# Nanobody mutations at the surface of translation machinery-associated protein 16

The target is translation machinery-associated protein 16 from Aulographales.

Target sequence: MPASTRVHKVQKQIHKKKGSKISALHANSRDSQRLQRASARDDKLSRQTVLKNKLNQPYIHRISYILSALPAEATILSIPQTQDVLATYLCRHDAELESEKTSRRPGRPASSREAQLKKIRDSEEKEYNSGFWIPDLGDADNVAKFRNWGGTWGGLSVLKFVRITTDGKRLDSSFPPGGKS

Starting nanobody, numbered sequentially along the chain: QVQLVESGGGLVQAGDSLRVSCAGSGFTFSGFFMGWFRQAPGKEREFVASIFSPSLAYYADSVRGRFTISRDNAESMMYLQMNSLKPEDTAVYYCAARDPFDPETSGRGEFGYWGQGTQVTVSS

All structures and binding effects here are predicted by computation; none was measured in a laboratory.

## CDR2 and CDR3 contacts

Problem: In the binder's CDR2, S55 hydrogen-bonds to target D84 and, through its backbone, to target Q81. Binder Y58 rests against target P71, E73 and A74. Does S55Y with Y58V improve predicted complementarity with the target?

Solution: No, predicted binding worsens greatly, and the starting design remains the parent, the best design so far. The variant cannot be placed reliably on the target. Tyrosine may be too bulky for serine's site, or valine too short to reach the target loop.

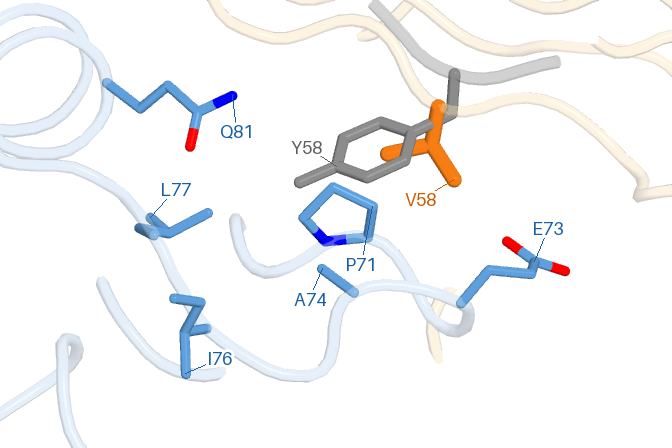
Y58V near target P71, E73 and A74, with the old side chain gray, the new one orange and target residues blue. Each close-up shows one of several predicted models, with close polar atoms joined by dashes; the text follows the consensus of the predictions, so the two can differ.

Problem: The next variant combines Y58R, at the same loop contact, with G107Y in CDR3, where the glycine backbone hydrogen-bonds to target R147. Is this pair predicted to be neutral for binding?

Solution: No, it is strongly detrimental and is dropped. Again no dependable binding arrangement emerges. Both replacements of binder Y58 remove a ring that suits stacking on proline, but neither comes alone, so its importance is only an inference.

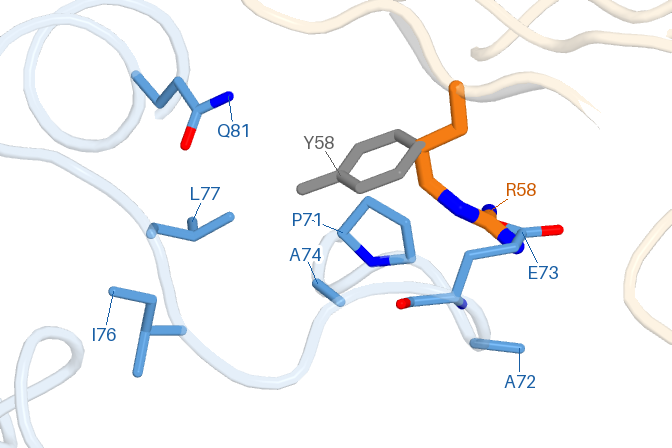
Y58R laid onto the parent's pose, near target P71, E73 and A74.

Problem: Binder T105, in CDR3, lies against target S68. Classify T105E as affinity-enhancing, affinity-reducing or neutral in the prediction.

Solution: Neutral, so the parent stays. The glutamate makes no lasting contact with the target, which suggests that the threonine's contact contributes little.

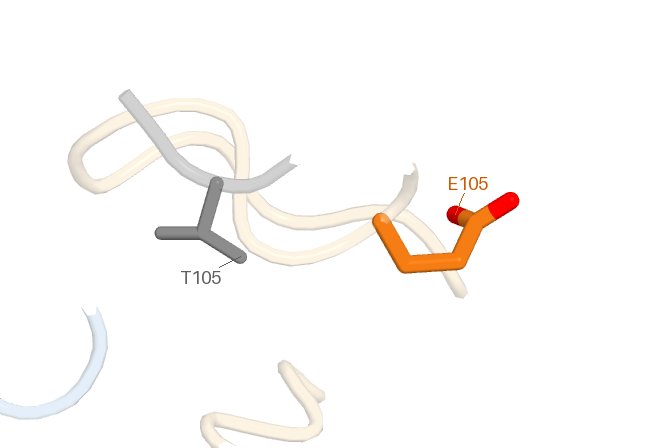
T105E with the old binder laid onto the new pose, and no target residue close enough to draw.

Problem: Neighboring binder S106 has no consistent contact with the target. Give a verdict on S106G: tighter, looser or the same predicted binding?

Solution: About the same, and serine is retained. Glycine makes no consistent contact either, and binder F52 loses its packing against target V85 without evident cost. Position 106 probably lies outside the working interface.

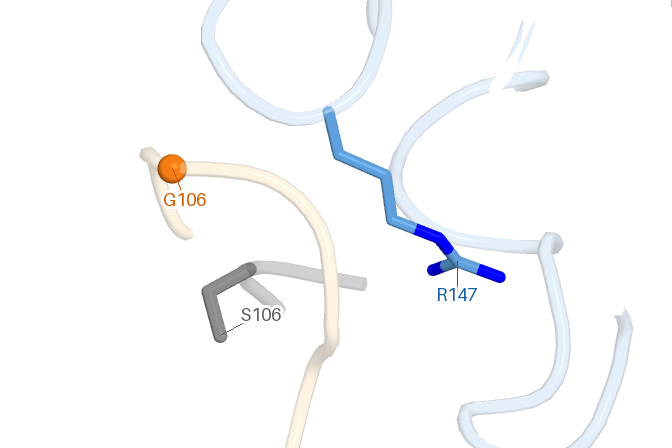
S106G near target R147, with the old binder laid onto the new pose.

## The target's helical face

Problem: In CDR2, binder F52 packs against target V85 and T88, while binder S53 touches and hydrogen-bonds to target D84. In CDR3, binder P100 sits against target Y65, S68 and A69, with a backbone hydrogen bond to S68. Do F52S, S53N and P100N together improve the modelled fit?

Solution: No, predicted binding is far worse, and the parent is unchanged. No credible pose is found. Replacing nonpolar side chains with polar ones may strip away hydrophobic packing, and asparagine may fit target D84 less well than serine does.

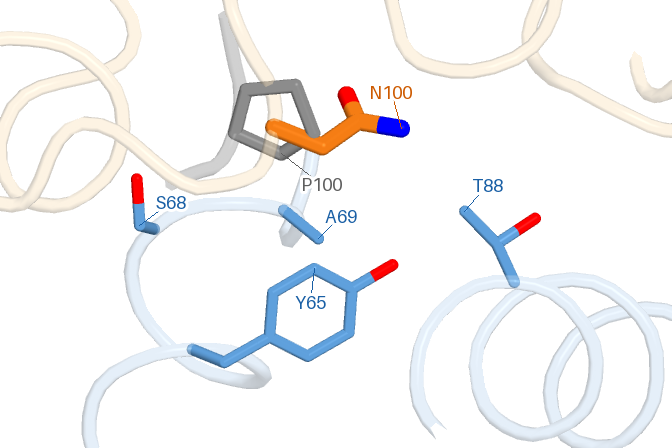
P100N laid onto the parent's pose, near target Y65, S68 and A69.

Problem: In CDR3, binder F101 packs against target H61, Y65, Y89 and R92, and binder G109 grazes target A72. Is F101G with G109A a neutral change for predicted binding?

Solution: Yes, roughly neutral, and neither is adopted. The pose shifts and binder G101 only brushes target Y65. Meanwhile binder A109 packs against target A72, and the backbone of binder G107 gains a hydrogen bond to target S68. These gains may offset the missing ring, so F101 is not shown to be dispensable.

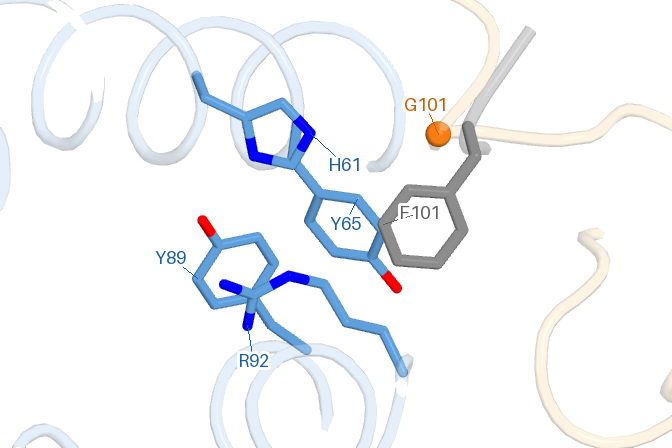
F101G beside target H61, Y65, Y89 and R92.

Problem: Binder G31, in CDR1, lightly touches target T88, and binder P103, in CDR3, has no stable contact. Classify G31N with P103F by its expected effect on affinity: enhancing, reducing or neutral.

Solution: It is predicted to be affinity-enhancing, and this variant becomes the parent. Binder N31 packs against target T88, while binder F103 covers target H61, S64 and Y65. A flat aromatic ring plausibly suits a patch flanked by histidine and tyrosine, although both mutations add contact and share the credit.

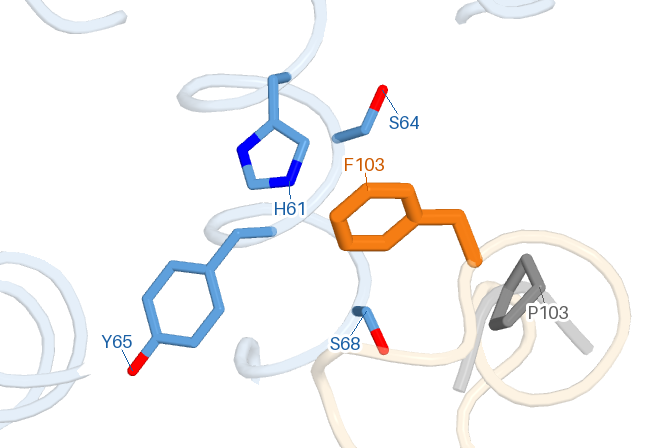
P103F beside target H61, S64 and Y65.

Problem: Binder F52 now packs against target T88. Binder P100 lies against target Y65 and A69, with its backbone bonded to target S68, and binder G112 in CDR3 has no regular contact. Is predicted binding tighter, looser or the same with F52L, P100L and G112A?

Solution: Predicted binding is tighter, and all three pass into the new parent. Binder L100 keeps the proline's contacts, L52 lightly touches target Y65, A69, V85 and T88, and A112 stays clear. Binder N31 now packs against target R92 and hydrogen-bonds to its backbone, and binder F101 gains packing against target H61. Binder L56 and Y58 lose target P71 and A74, respectively. The flexible leucines may let the binder settle better against the helices, but no mutation is isolated.

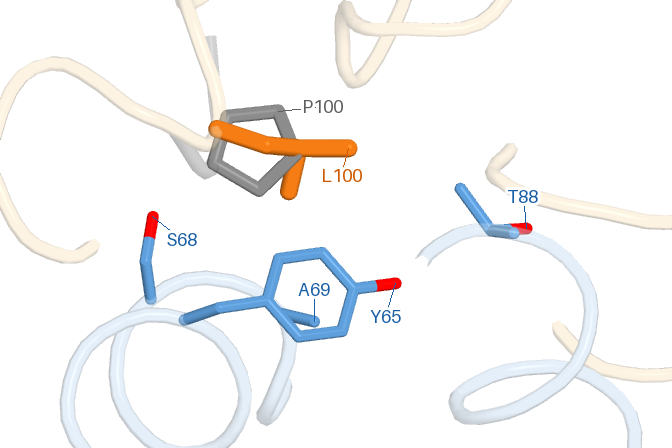
P100L beside target Y65, S68, A69 and T88.

## Around target H61, Q81 and R92

Problem: Binder S55 hydrogen-bonds to target Q81 and D84, binder L56 packs against target Q81, and binder F103 covers target H61, S64 and Y65. Do S55F, L56Y and F103I improve computed complementarity?

Solution: No, predicted binding worsens sharply, and all are discarded. In a shifted pose, binder F55 loses hold of the target, Y56 merely skims target Q81 and D84, and I103 keeps target H61 and S64 but not Y65. Binder N31 also loses target R92, and binder F101 loses target H61. Both aromatic replacements of S55 appear in much poorer variants, consistent with a need for a small hydrogen-bond donor there, though neither is tested alone.

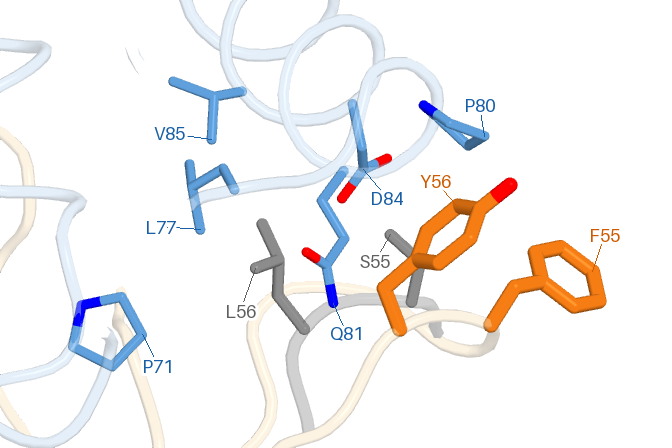
L56Y and S55F near target Q81, D84 and V85.

Problem: F103L alone replaces the binder's ring against target H61, S64 and Y65. Is it expected to be neutral for binding?

Solution: No, it is detrimental, so phenylalanine stays. Leucine reaches the same residues, but the pose moves and binder F101 loses target H61. A branched side chain probably reproduces neither the ring's flat surface nor its support for nearby contacts.

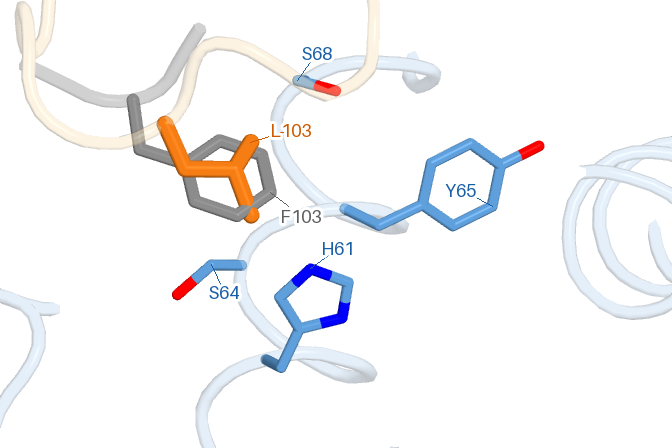
F103L beside target H61, S64 and Y65.

Problem: Binder N31 packs against target R92 and hydrogen-bonds to its backbone. Classify the predicted effect of N31Q on affinity as enhancing, reducing or neutral.

Solution: Neutral, and asparagine is kept. Glutamine preserves the hydrogen bond without the packing, while binder F103 picks up target S68. Either amide seems able to supply what this site needs.

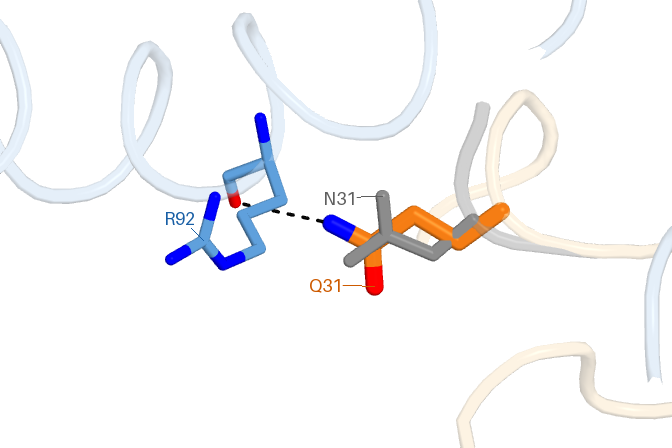
N31Q beside target R92.

Problem: Binder S30, in CDR1, just reaches target T88. Binder L100 packs against target Y65 and A69, with its backbone bonded to target S68. Give a predicted verdict on S30D with L100I: tighter, looser or the same?

Solution: Modelled binding is much looser, so the parent stands. Binder D30 still only grazes target T88, and I100 keeps target Y65 and S68 but loses A69. As the pose shifts, binder F47, L56 and Y58 gain target E73, L77 and A74, respectively. However, binder N31 loses target R92, and binder S53 no longer packs against target D84. Isoleucine's branch near the backbone may fit poorly, although the new charge could also contribute.

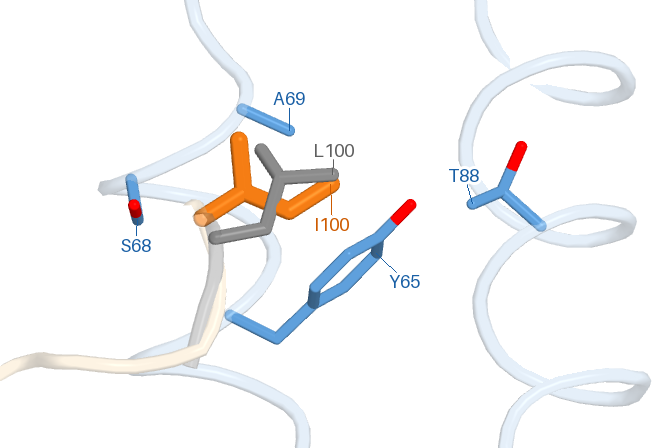
L100I beside target Y65, S68 and A69.

Problem: F103Y adds a hydroxyl to the binder's ring against target H61, S64 and Y65. Does it improve predicted complementarity?

Solution: No, predicted binding worsens, and F103 remains. Tyrosine keeps the packing and even hydrogen-bonds to the side chain and backbone of target H61, so the contacts do not explain the decline. Perhaps the new bonds fail to repay the cost of taking the hydroxyl out of water.

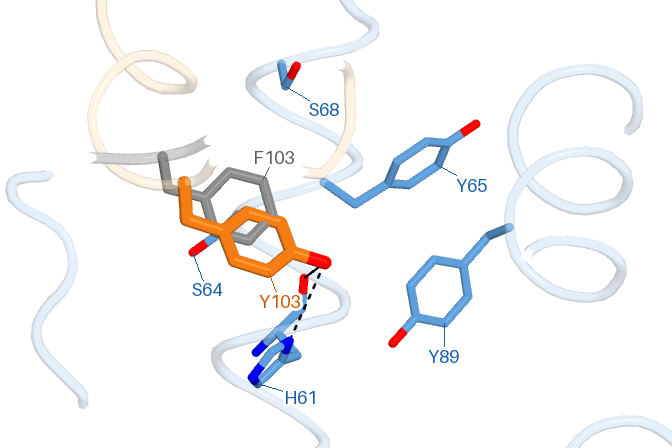
F103Y beside target H61, S64 and Y65.

## Between the target's helices and its P71 loop

Problem: Binder F33, in CDR1, packs against target P71. Is F33I neutral as far as predicted binding goes?

Solution: No, it is beneficial, and the variant becomes the parent. Isoleucine has no persistent target contact, so new packing does not account for the gain. The smaller side chain may relieve crowding among the binder's loops.

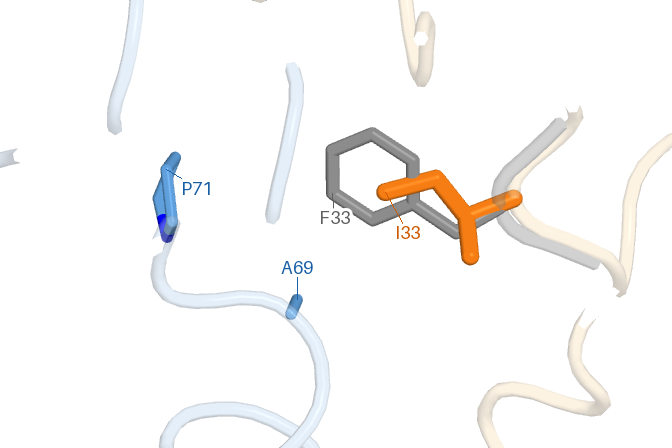
F33I near target A69 and P71.

Problem: Binder T28, in CDR1, brushes target A95, and binder L56 packs against target Q81. Classify T28D with L56Y as affinity-enhancing, affinity-reducing or neutral in the model.

Solution: The pair is predicted to be strongly affinity-reducing, and neither is kept. Binder D28 loses contact, while Y56 hydrogen-bonds to the backbone of target A69 and packs against target P71, L77, Q81 and V85. Binder I33 and L52 gain packing on target A69 and V85, respectively, and binder Y58 bonds to target Q81. Binder N31 stops packing against target R92. These changes, mostly gains, do not explain the outcome, though L56Y has now appeared in two much poorer variants.

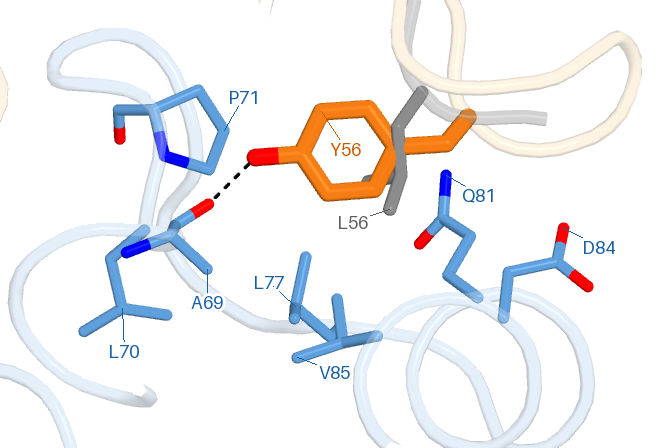
L56Y among target A69, P71, L77, Q81 and V85.

Problem: Binder L100 still lies against target Y65 and A69, with its backbone bonded to target S68. Does L100Y give tighter, looser or the same predicted binding?

Solution: Computed binding is far looser, so leucine stays. Tyrosine keeps target Y65 and the backbone bond but trades target A69 for T88, and binder L52 gains target V85. Binder N31 loses both its packing and its hydrogen bond with target R92. The larger ring probably fits poorly here and disturbs the seating of CDR1.

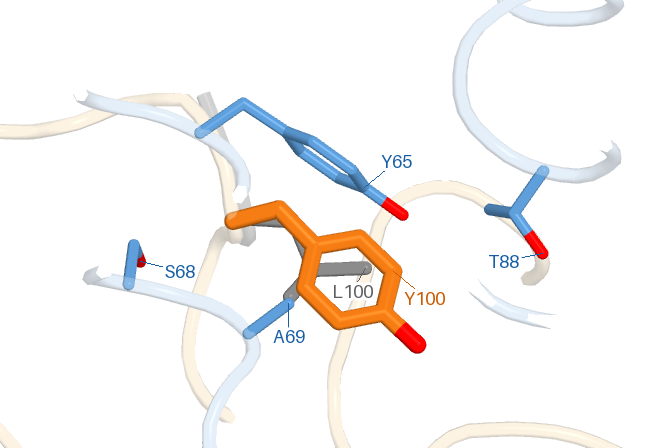
L100Y beside target Y65, S68, A69 and T88.

Problem: Binder L56 packs against target Q81. In CDR3, binder R98 hydrogen-bonds to the backbone of target S68, and binder F101 contacts target H61, Y65, Y89 and R92. Do L56K, R98Y and F101W improve the predicted fit?

Solution: No, predicted binding is much worse, and the parent is retained. The variant finds no trustworthy pose. A charge at a packing site, the loss of arginine's hydrogen bond or an oversized ring could each be responsible.

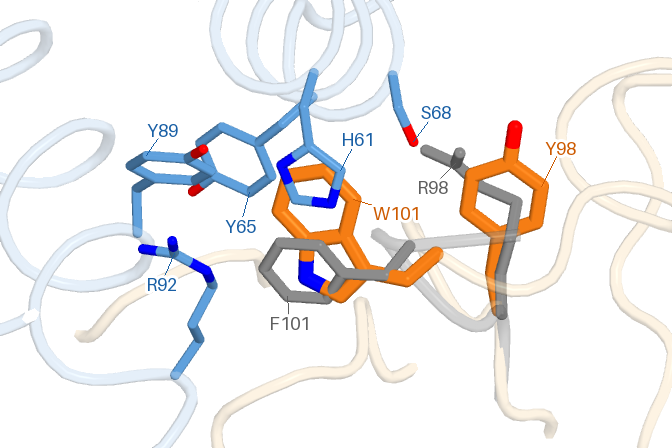
F101W and R98Y laid onto the parent's pose, near target H61, Y65, S68, Y89 and R92.

## What this target wants from a binder

The best design carries G31N, F33I, F52L, P100L, P103F and G112A. It is predicted to bind far better than the starting nanobody, with a confidently modelled interface.

Its sequence: QVQLVESGGGLVQAGDSLRVSCAGSGFTFSNFIMGWFRQAPGKEREFVASILSPSLAYYADSVRGRFTISRDNAESMMYLQMNSLKPEDTAVYYCAARDLFDFETSGRGEFAYWGQGTQVTVSS

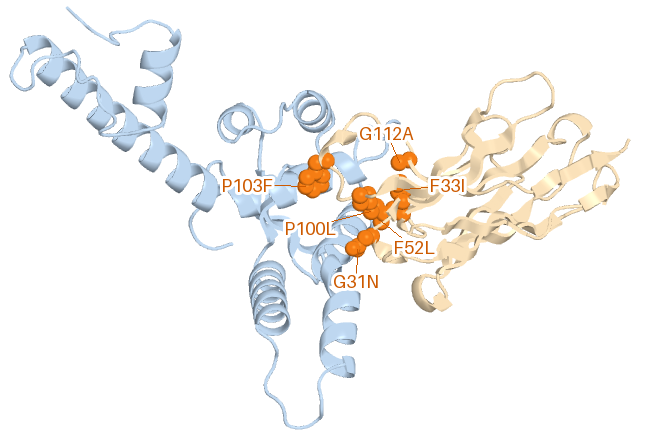
The whole final complex, with the target pale blue, the binder pale orange and side chains that differ from the start as orange spheres.

The predictions favor a nonpolar CDR3 cluster around target Y65. Binder L100 packs against target Y65 and A69, F101 reaches target H61, Y65, Y89 and R92, and F103 covers target H61, S64, Y65 and S68. Single mutations support leucine over tyrosine at 100, and phenylalanine over leucine or tyrosine at 103. The need for F101 is less certain.

Hydrogen bonds surround this cluster. An amide at binder position 31, asparagine or glutamine, meets the backbone of target R92. Binder S53 and S55 engage target D84, S55 also bonds to target Q81, and binder R98 and the L100 backbone hold target S68. Binder L52 packs against target A69, L56 against target Q81, and Y58 against target P71 and E73. At binder position 33, isoleucine is favored over phenylalanine, while 105 and 106 tolerate the mutations tried.

The predictions argue against aromatic bulk at binder positions 55 and 56, polar replacements at 52 and 100, and removal of Y58 or R98, though this evidence comes from combined mutations. They also caution against mutations that pull binder position 31 away from target R92, and against assuming that extra contacts mean tighter predicted binding.